Designing a minibinder against a phage gp6-like head-tail connector protein

A tryptophan, set beside a proline in a loop, was the most distinctive residue of the binding site on this phage gp6-like head-tail connector protein. Nearby lay a second loop and several charged side chains on short stretches of helix. The binder was a helical protein of 71 residues. All structures and binding changes described here were a computational model's predictions, not laboratory observations.

Target sequence: MTVTDTLSQADELRLNTISDEQKAAWVIGLDQQIGERIDMASYIHSWPAGDGELLLPAPYDRVYVLYLCSQIDYYNNETALYGNDKAVYDEAMSEAMAWWRRQHCPDDTGNVQVMG

Starting binder sequence: SAQRRAEQVAELTRVVTEQIERLRRLNPDKGEEIARRLEGIQEANRDDPEELLRQLNQLRRDAEIAIAAAQ

The predicted pose of the binder on its target:
Amino acid sequence: MTVTDTLSQADELRLNTISDEQKAAWVIGLDQQIGERIDMASYIHSWPAGDGELLLPAPYDRVYVLYLCSQIDYYNNETALYGNDKAVYDEAMSEAMAWWRRQHCPDDTGNVQVMG
Amino acid sequence: SAQRRAEQVAELTRVVTEQIERLRRLNPDKGEEIARRLEGIQEANRDDPEELLRQLNQLRRDAEIAIAAAQ
């Protein structure tokens, strides 16, 4: 998922007139925060010139769209929508971070059996 | 409200108009393409302000990408 993809998906979910510069800054800011949590440098520092793939892969990249929807709703004073967005985002982010930890801190799975 | 939608349409139209002026200097063919799309979007959606806003947002994004590519 790119910053442009995130802007397009959030705009389909939340009709808004917020500048793409502002929305891109929110998405880039989140990717930088994620990078700090997983000890990786985000490659994205500007939009549209610096656009590219965000750190998290599918399906965990959904945090970017959920986050952006929350920021749009906050900007538009949609307090109830923002509260729900925040809860859904927090759960999605927790899931992404749990996945990252499993991938980079190999589990002790002496009894693991992979089923196809 | 209808007034809120009209204000939003006017604001996005101003932004896209400014982007077209910048594009005409940087990439005239692209500037004219965006200008034709703006006119088409406005005509096709004159009775549907929500769809007009959605298409204006997409056009604004495409114009900003084109400006960056031309620099």

In the starting design, Gln8 and Leu12 on the binder's first helix rested against target Thr17. The third helix supplied the other contacts: Glu50 and Leu53 met target Leu15, Asn57 and Arg60 hydrogen-bonded to the backbone of the same loop, and Arg60 and Arg61 formed salt bridges with target aspartates. Farther along, Glu64, Ile65 and Ala68 covered the target's Trp47 and Pro48. Each mutant was compared with the template, meaning the best design up to that point, which was initially this one.

1. The first edit changed binder arginine 54 to glutamate. The arginine, on the third helix, only grazed target Leu15. The mutant was a far poorer predicted binder and was set aside. It could not be placed on the target with confidence, so its contacts offered no explanation. One possibility was that the reversed charge was unwelcome near the target's acidic Asp11 and Glu12.

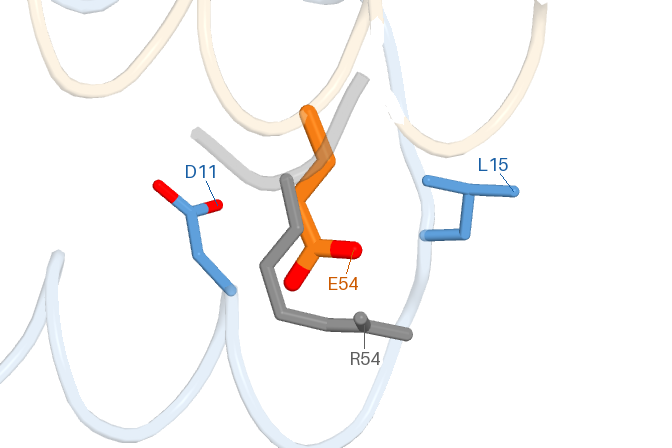
Binder arginine 54 to glutamate near target Asp11 and Leu15, with the old side chain in gray, the new one in orange and target residues in blue. Dashes in these pictures mark polar contacts in a single prediction; the text follows the consensus of the predictions, so the two can differ.

2. Binder glutamate 64, which lay against target Trp47 and Pro48 from the third helix, was changed to aspartate. This edit was expected to enhance affinity, and the mutant became the template. The shorter side chain kept Trp47, left Pro48 and touched target Asp20, while binder Arg60 lost its contact with target Ser19. These contacts did not explain the gain, since aspartate brought a negative charge close to another.

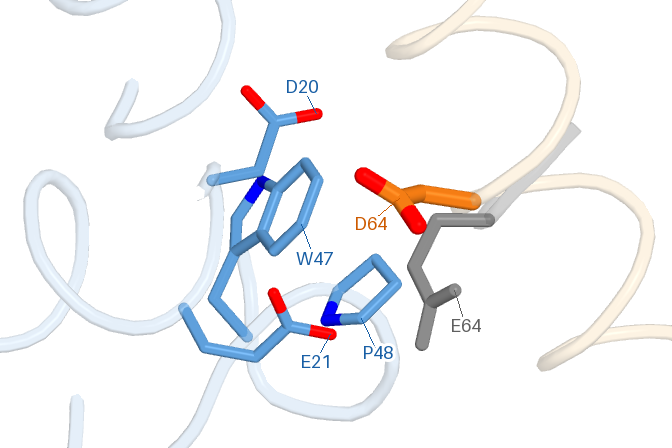
Binder glutamate 64 to aspartate, with target Asp20, Glu21, Trp47 and Pro48.

3. The next mutant changed binder aspartate 64 to valine, replacing the acid that touched target Asp20 and Trp47. It was a better predicted binder and took over as the template. Valine packed against both Trp47 and Pro48. Elsewhere, binder Gln58 gained a hydrogen bond to target Ser8, and a backbone hydrogen bond appeared between binder Arg61 and target Asp20. The likely benefit was that a nonpolar side chain now faced the two rings, without a charge to repel Asp20.

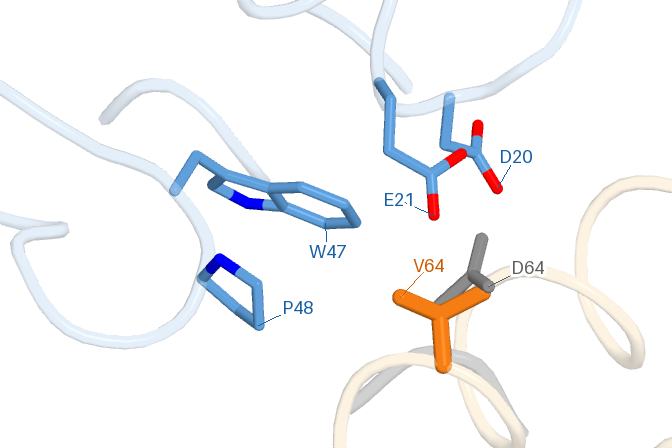
Binder aspartate 64 to valine, shown beside target Asp20, Glu21, Trp47 and Pro48.

4. Binder arginine 60 was changed to lysine. From the third helix, the arginine hydrogen-bonded to the backbone of target Thr17 and Ile18 and formed a salt bridge with Asp20, although it also lay near the positive Lys23. Predicted affinity was essentially unchanged, and the template kept its arginine. Lysine preserved the salt bridge and the Ile18 bond but lost the Thr17 bond. Binder Arg61 picked up target Ser8 and gave up its backbone bond to Asp20. A long, positive hydrogen-bond donor seemed to be enough here.

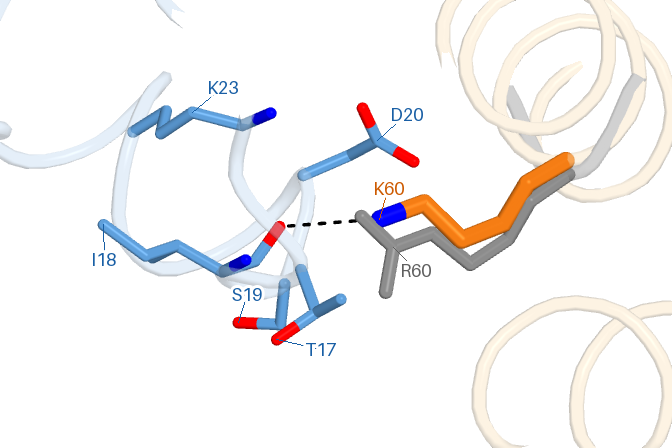
Binder arginine 60 to lysine, with the target's Thr17, Ile18, Ser19, Asp20 and Lys23.

5. On the first helix, binder arginine 5 leaned on target Leu15 in the template, and this edit changed it to methionine. The result was a poorer predicted binder, which was not kept. Methionine scarcely reached Leu15, and the hydrogen bond from binder Gln58 to target Ser8 disappeared. Arginine's long hydrocarbon stem can pack against a leucine, and its charge may also have suited this acidic target.

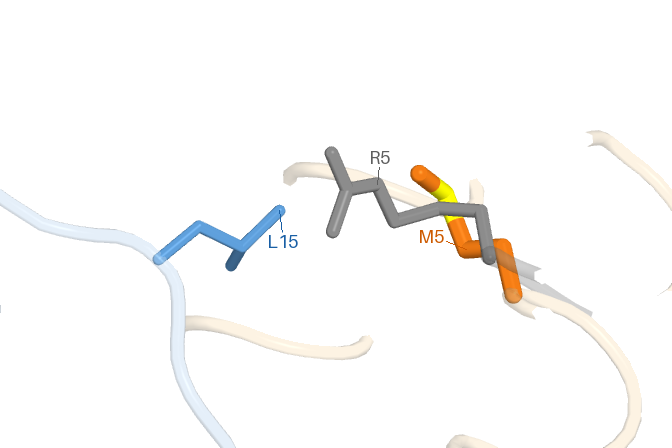
Binder arginine 5 to methionine next to target Leu15.

6. Binder glutamine 8 to leucine altered a first-helix residue that rested on target Thr17. The edit was expected to reduce affinity greatly, so the template stood. Leucine still packed against Thr17, but the bond between binder Gln58 and target Ser8 was lost. So small a change in contacts did not readily account for the size of the drop, though glutamine's polar amide may have suited the threonine's surroundings better.

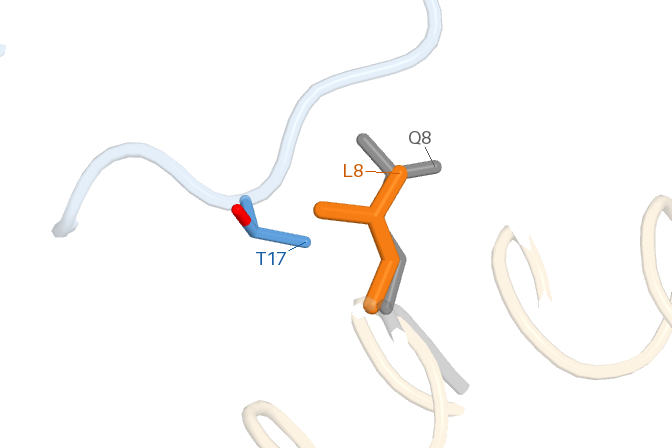
Binder glutamine 8 to leucine beside target Thr17.

7. One helical turn along, binder leucine 12 also sat against target Thr17, and it was changed to tyrosine. This mutant was a much poorer predicted binder and was dropped. No reliable bound arrangement emerged for it. The large, rigid ring may have been too bulky for the space between the helix and the target's loop, but there were no contacts with which to check that idea.

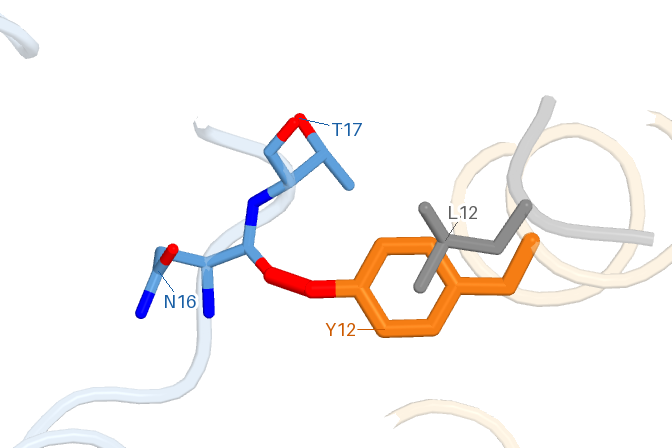
Binder leucine 12 to tyrosine, with target Asn16 and Thr17.

8. This mutant changed binder glutamine 8, in contact with target Thr17, to histidine. A large reduction in affinity was expected, and the edit was discarded. Histidine kept the Thr17 contact, yet binder Arg5 and Arg54 both came away from target Leu15, and Gln58 lost its bond to target Ser8. Polarity alone was apparently insufficient, and the ring may have shifted the way the binder sat.

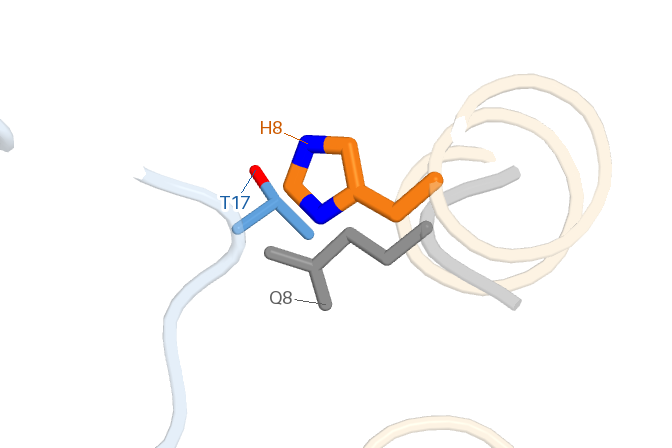
Binder glutamine 8 to histidine next to target Thr17.

9. Binder leucine 12 to isoleucine rearranged the branching of a side chain that packed against target Thr17. The mutant was neither a better nor a poorer predicted binder, and leucine stayed. Isoleucine held the contact, and binder Leu53 now reached Thr17 too, suggesting that either aliphatic shape fitted. The Gln58 bond to target Ser8 and the Arg61 backbone bond to target Asp20 both vanished without a net cost. Loss of the Ser8 bond alone was therefore a weak explanation for the earlier declines.

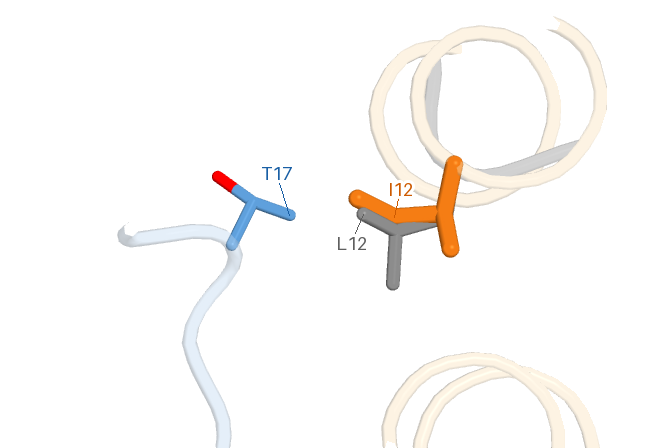
Binder leucine 12 to isoleucine beside target Thr17.

10. Binder valine 64, which covered target Trp47 and Pro48, was changed to proline. The edit was expected to reduce affinity sharply and was not carried forward. Proline made only glancing contact with the two rings. Binder Arg60 gained packing against target Asp20 but lost its bond to the Thr17 backbone, while Leu12 left target Thr17 and Gln58 left target Ser8. Proline lacks the backbone NH that a helix needs, so a distorted third helix was a plausible cause of these scattered losses.

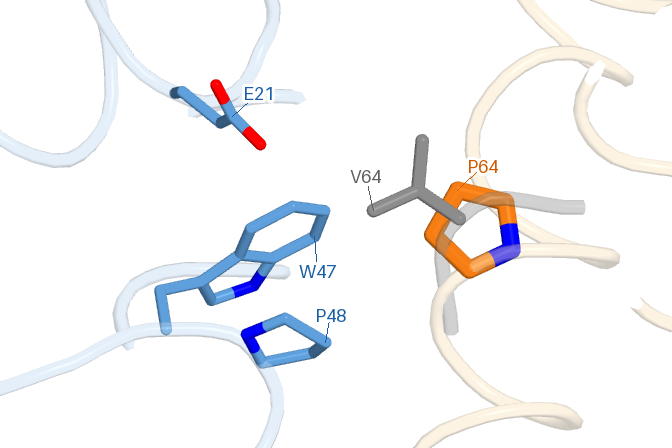
Binder valine 64 to proline, with target Glu21, Trp47 and Pro48.

11. Binder glutamine 8 to arginine put a longer, charged side chain where the amide had met target Thr17. The mutant was a far poorer predicted binder, leaving the template as it was. Arginine touched Thr17, but, as with histidine, binder Arg5 and Arg54 lost target Leu15 and Gln58 lost target Ser8. Nonpolar, aromatic and positive replacements had all retained Thr17 and all fared badly, which suggested that glutamine's particular mix of shape and neutral polarity mattered.

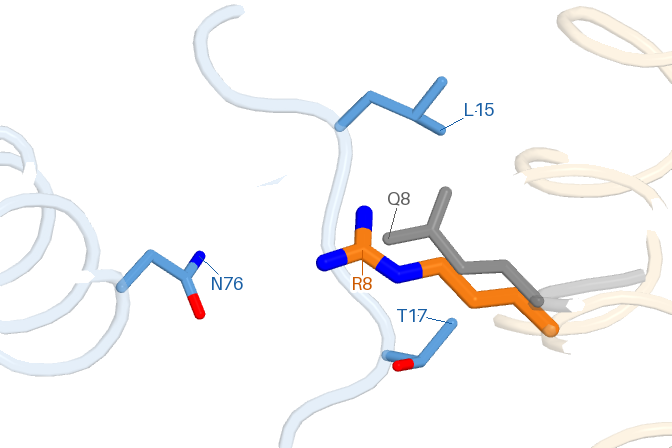
Binder glutamine 8 to arginine, with target Leu15, Thr17 and Asn76.

12. Binder valine 64 to tyrosine enlarged the side chain lying on target Trp47 and Pro48. Affinity was expected to stay about the same, and valine was retained. Tyrosine kept both contacts and also packed against target Glu21 and hydrogen-bonded to it, while the backbone bond between binder Arg61 and target Asp20 was lost. The position apparently had room for a large uncharged residue, but the added contacts brought no net benefit.

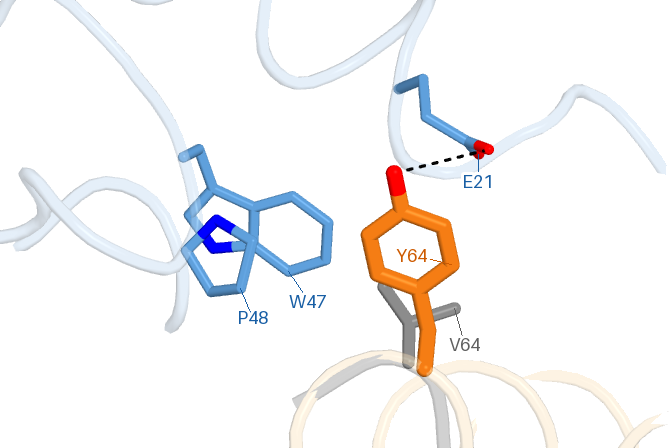
Binder valine 64 to tyrosine, shown with target Glu21, Trp47 and Pro48.

13. Binder arginine 60, with its bonds to the backbone of target Thr17 and Ile18 and its salt bridge to Asp20, was changed to leucine. The edit was expected to reduce affinity severely and was rejected. The mutant had no dependable predicted position on the target. Leucine's side chain can neither donate hydrogen bonds nor pair with an acid, and the tolerance of lysine suggested that these were the missing abilities.

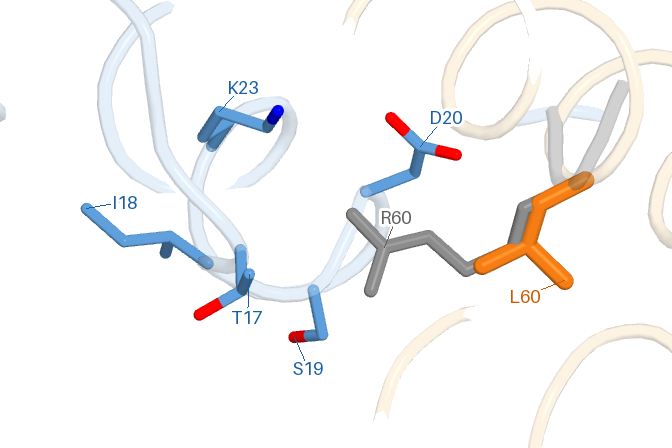
Binder arginine 60 to leucine, laid onto the template's pose, with target Thr17, Ile18, Ser19, Asp20 and Lys23.

14. On the third helix, binder leucine 53 packed against target Leu15, and it was changed to isoleucine. The mutant was a better predicted binder and became the template, with Val64 carried along. Isoleucine touched the same target residue, so the contacts did not reveal the reason. Branching closer to the backbone may have given a snugger fit against Leu15.

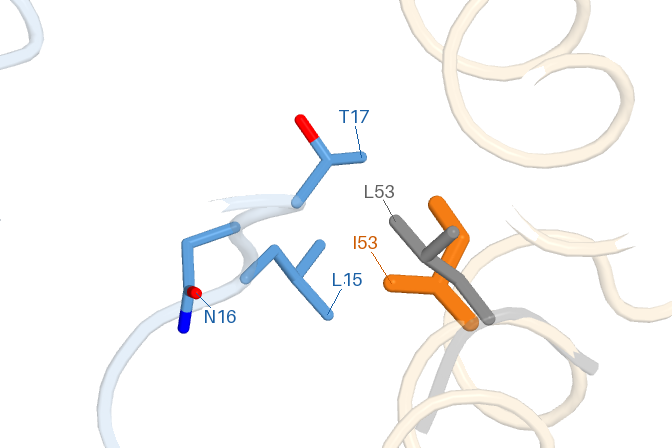
Binder leucine 53 to isoleucine, with target Leu15, Asn16 and Thr17.

15. Binder leucine 12, still resting on target Thr17, was changed to threonine. This edit was expected to reduce affinity, and leucine remained. Threonine hardly touched Thr17. Contacts present in the current template also went: binder Glu11 no longer packed against or hydrogen-bonded to target Thr17, and binder Arg54 lost its bond to the backbone of target Glu12. Taken with the isoleucine and tyrosine mutants, this pointed to a need for a medium-sized aliphatic side chain.

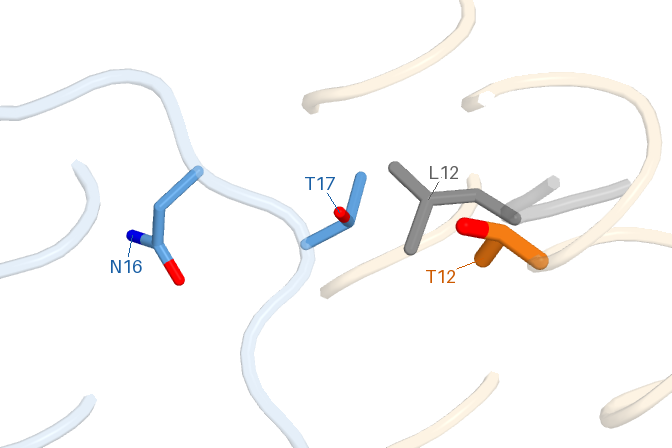
Binder leucine 12 to threonine near target Asn16 and Thr17.

16. Binder arginine 60 to lysine was tested on the template containing Ile53, where the arginine still engaged the backbone of target Thr17 and Ile18 and the charge of Asp20. Predicted affinity showed no appreciable change, so arginine was kept. Lysine again held Ile18 and Asp20 but not Thr17, and binder Arg61 again gained target Ser8 while losing its backbone bond to Asp20. Binder Glu11 also lost its hydrogen bond to target Thr17. The repeat supported the inference that either positive residue could serve.

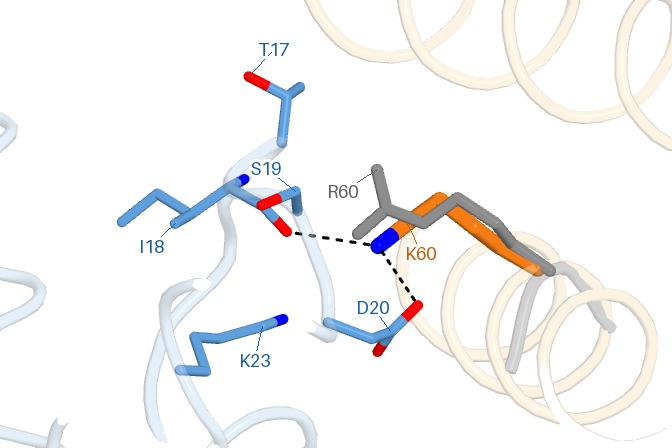
Binder arginine 60 to lysine in the Ile53 template, with target Thr17, Ile18, Ser19, Asp20 and Lys23.

The best design overall was mutant 14, a far better predicted binder than the start, with a confidently modelled interface. It carried leucine 53 to isoleucine and glutamate 64 to valine, the latter reached by way of aspartate.

Final binder sequence: SAQRRAEQVAELTRVVTEQIERLRRLNPDKGEEIARRLEGIQEANRDDPEELIRQLNQLRRDAVIAIAAAQ

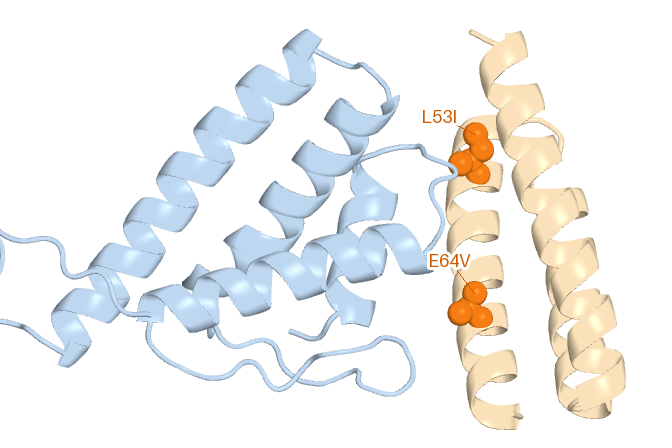
The whole final complex, with the target in pale blue, the binder in pale orange and the side chains that differ from the start as orange spheres.

The predictions favored a binder that combined nonpolar packing on the target's loops with positive charge toward its acids. Over target Trp47 and Pro48, binder position 64 did best with an uncharged residue, valine or tyrosine. Around target Leu15, the preferences were isoleucine at binder position 53 and arginine at 5 and 54. Target Thr17 was best met by glutamine at binder position 8 and leucine or isoleucine at 12. Binder position 60 called for arginine or lysine to link the loop backbone with target Asp20. Binder Asn57, bonded to the backbone of target Asn16, and Arg61, paired with target Asp11 and Asp20, also carried the modelled interface, but neither was varied.

The predictions disfavored an acid at binder position 54 or 64, proline at 64, leucine at 60, methionine at 5, a bulky ring or small polar residue at 12, and every replacement tried for Gln8.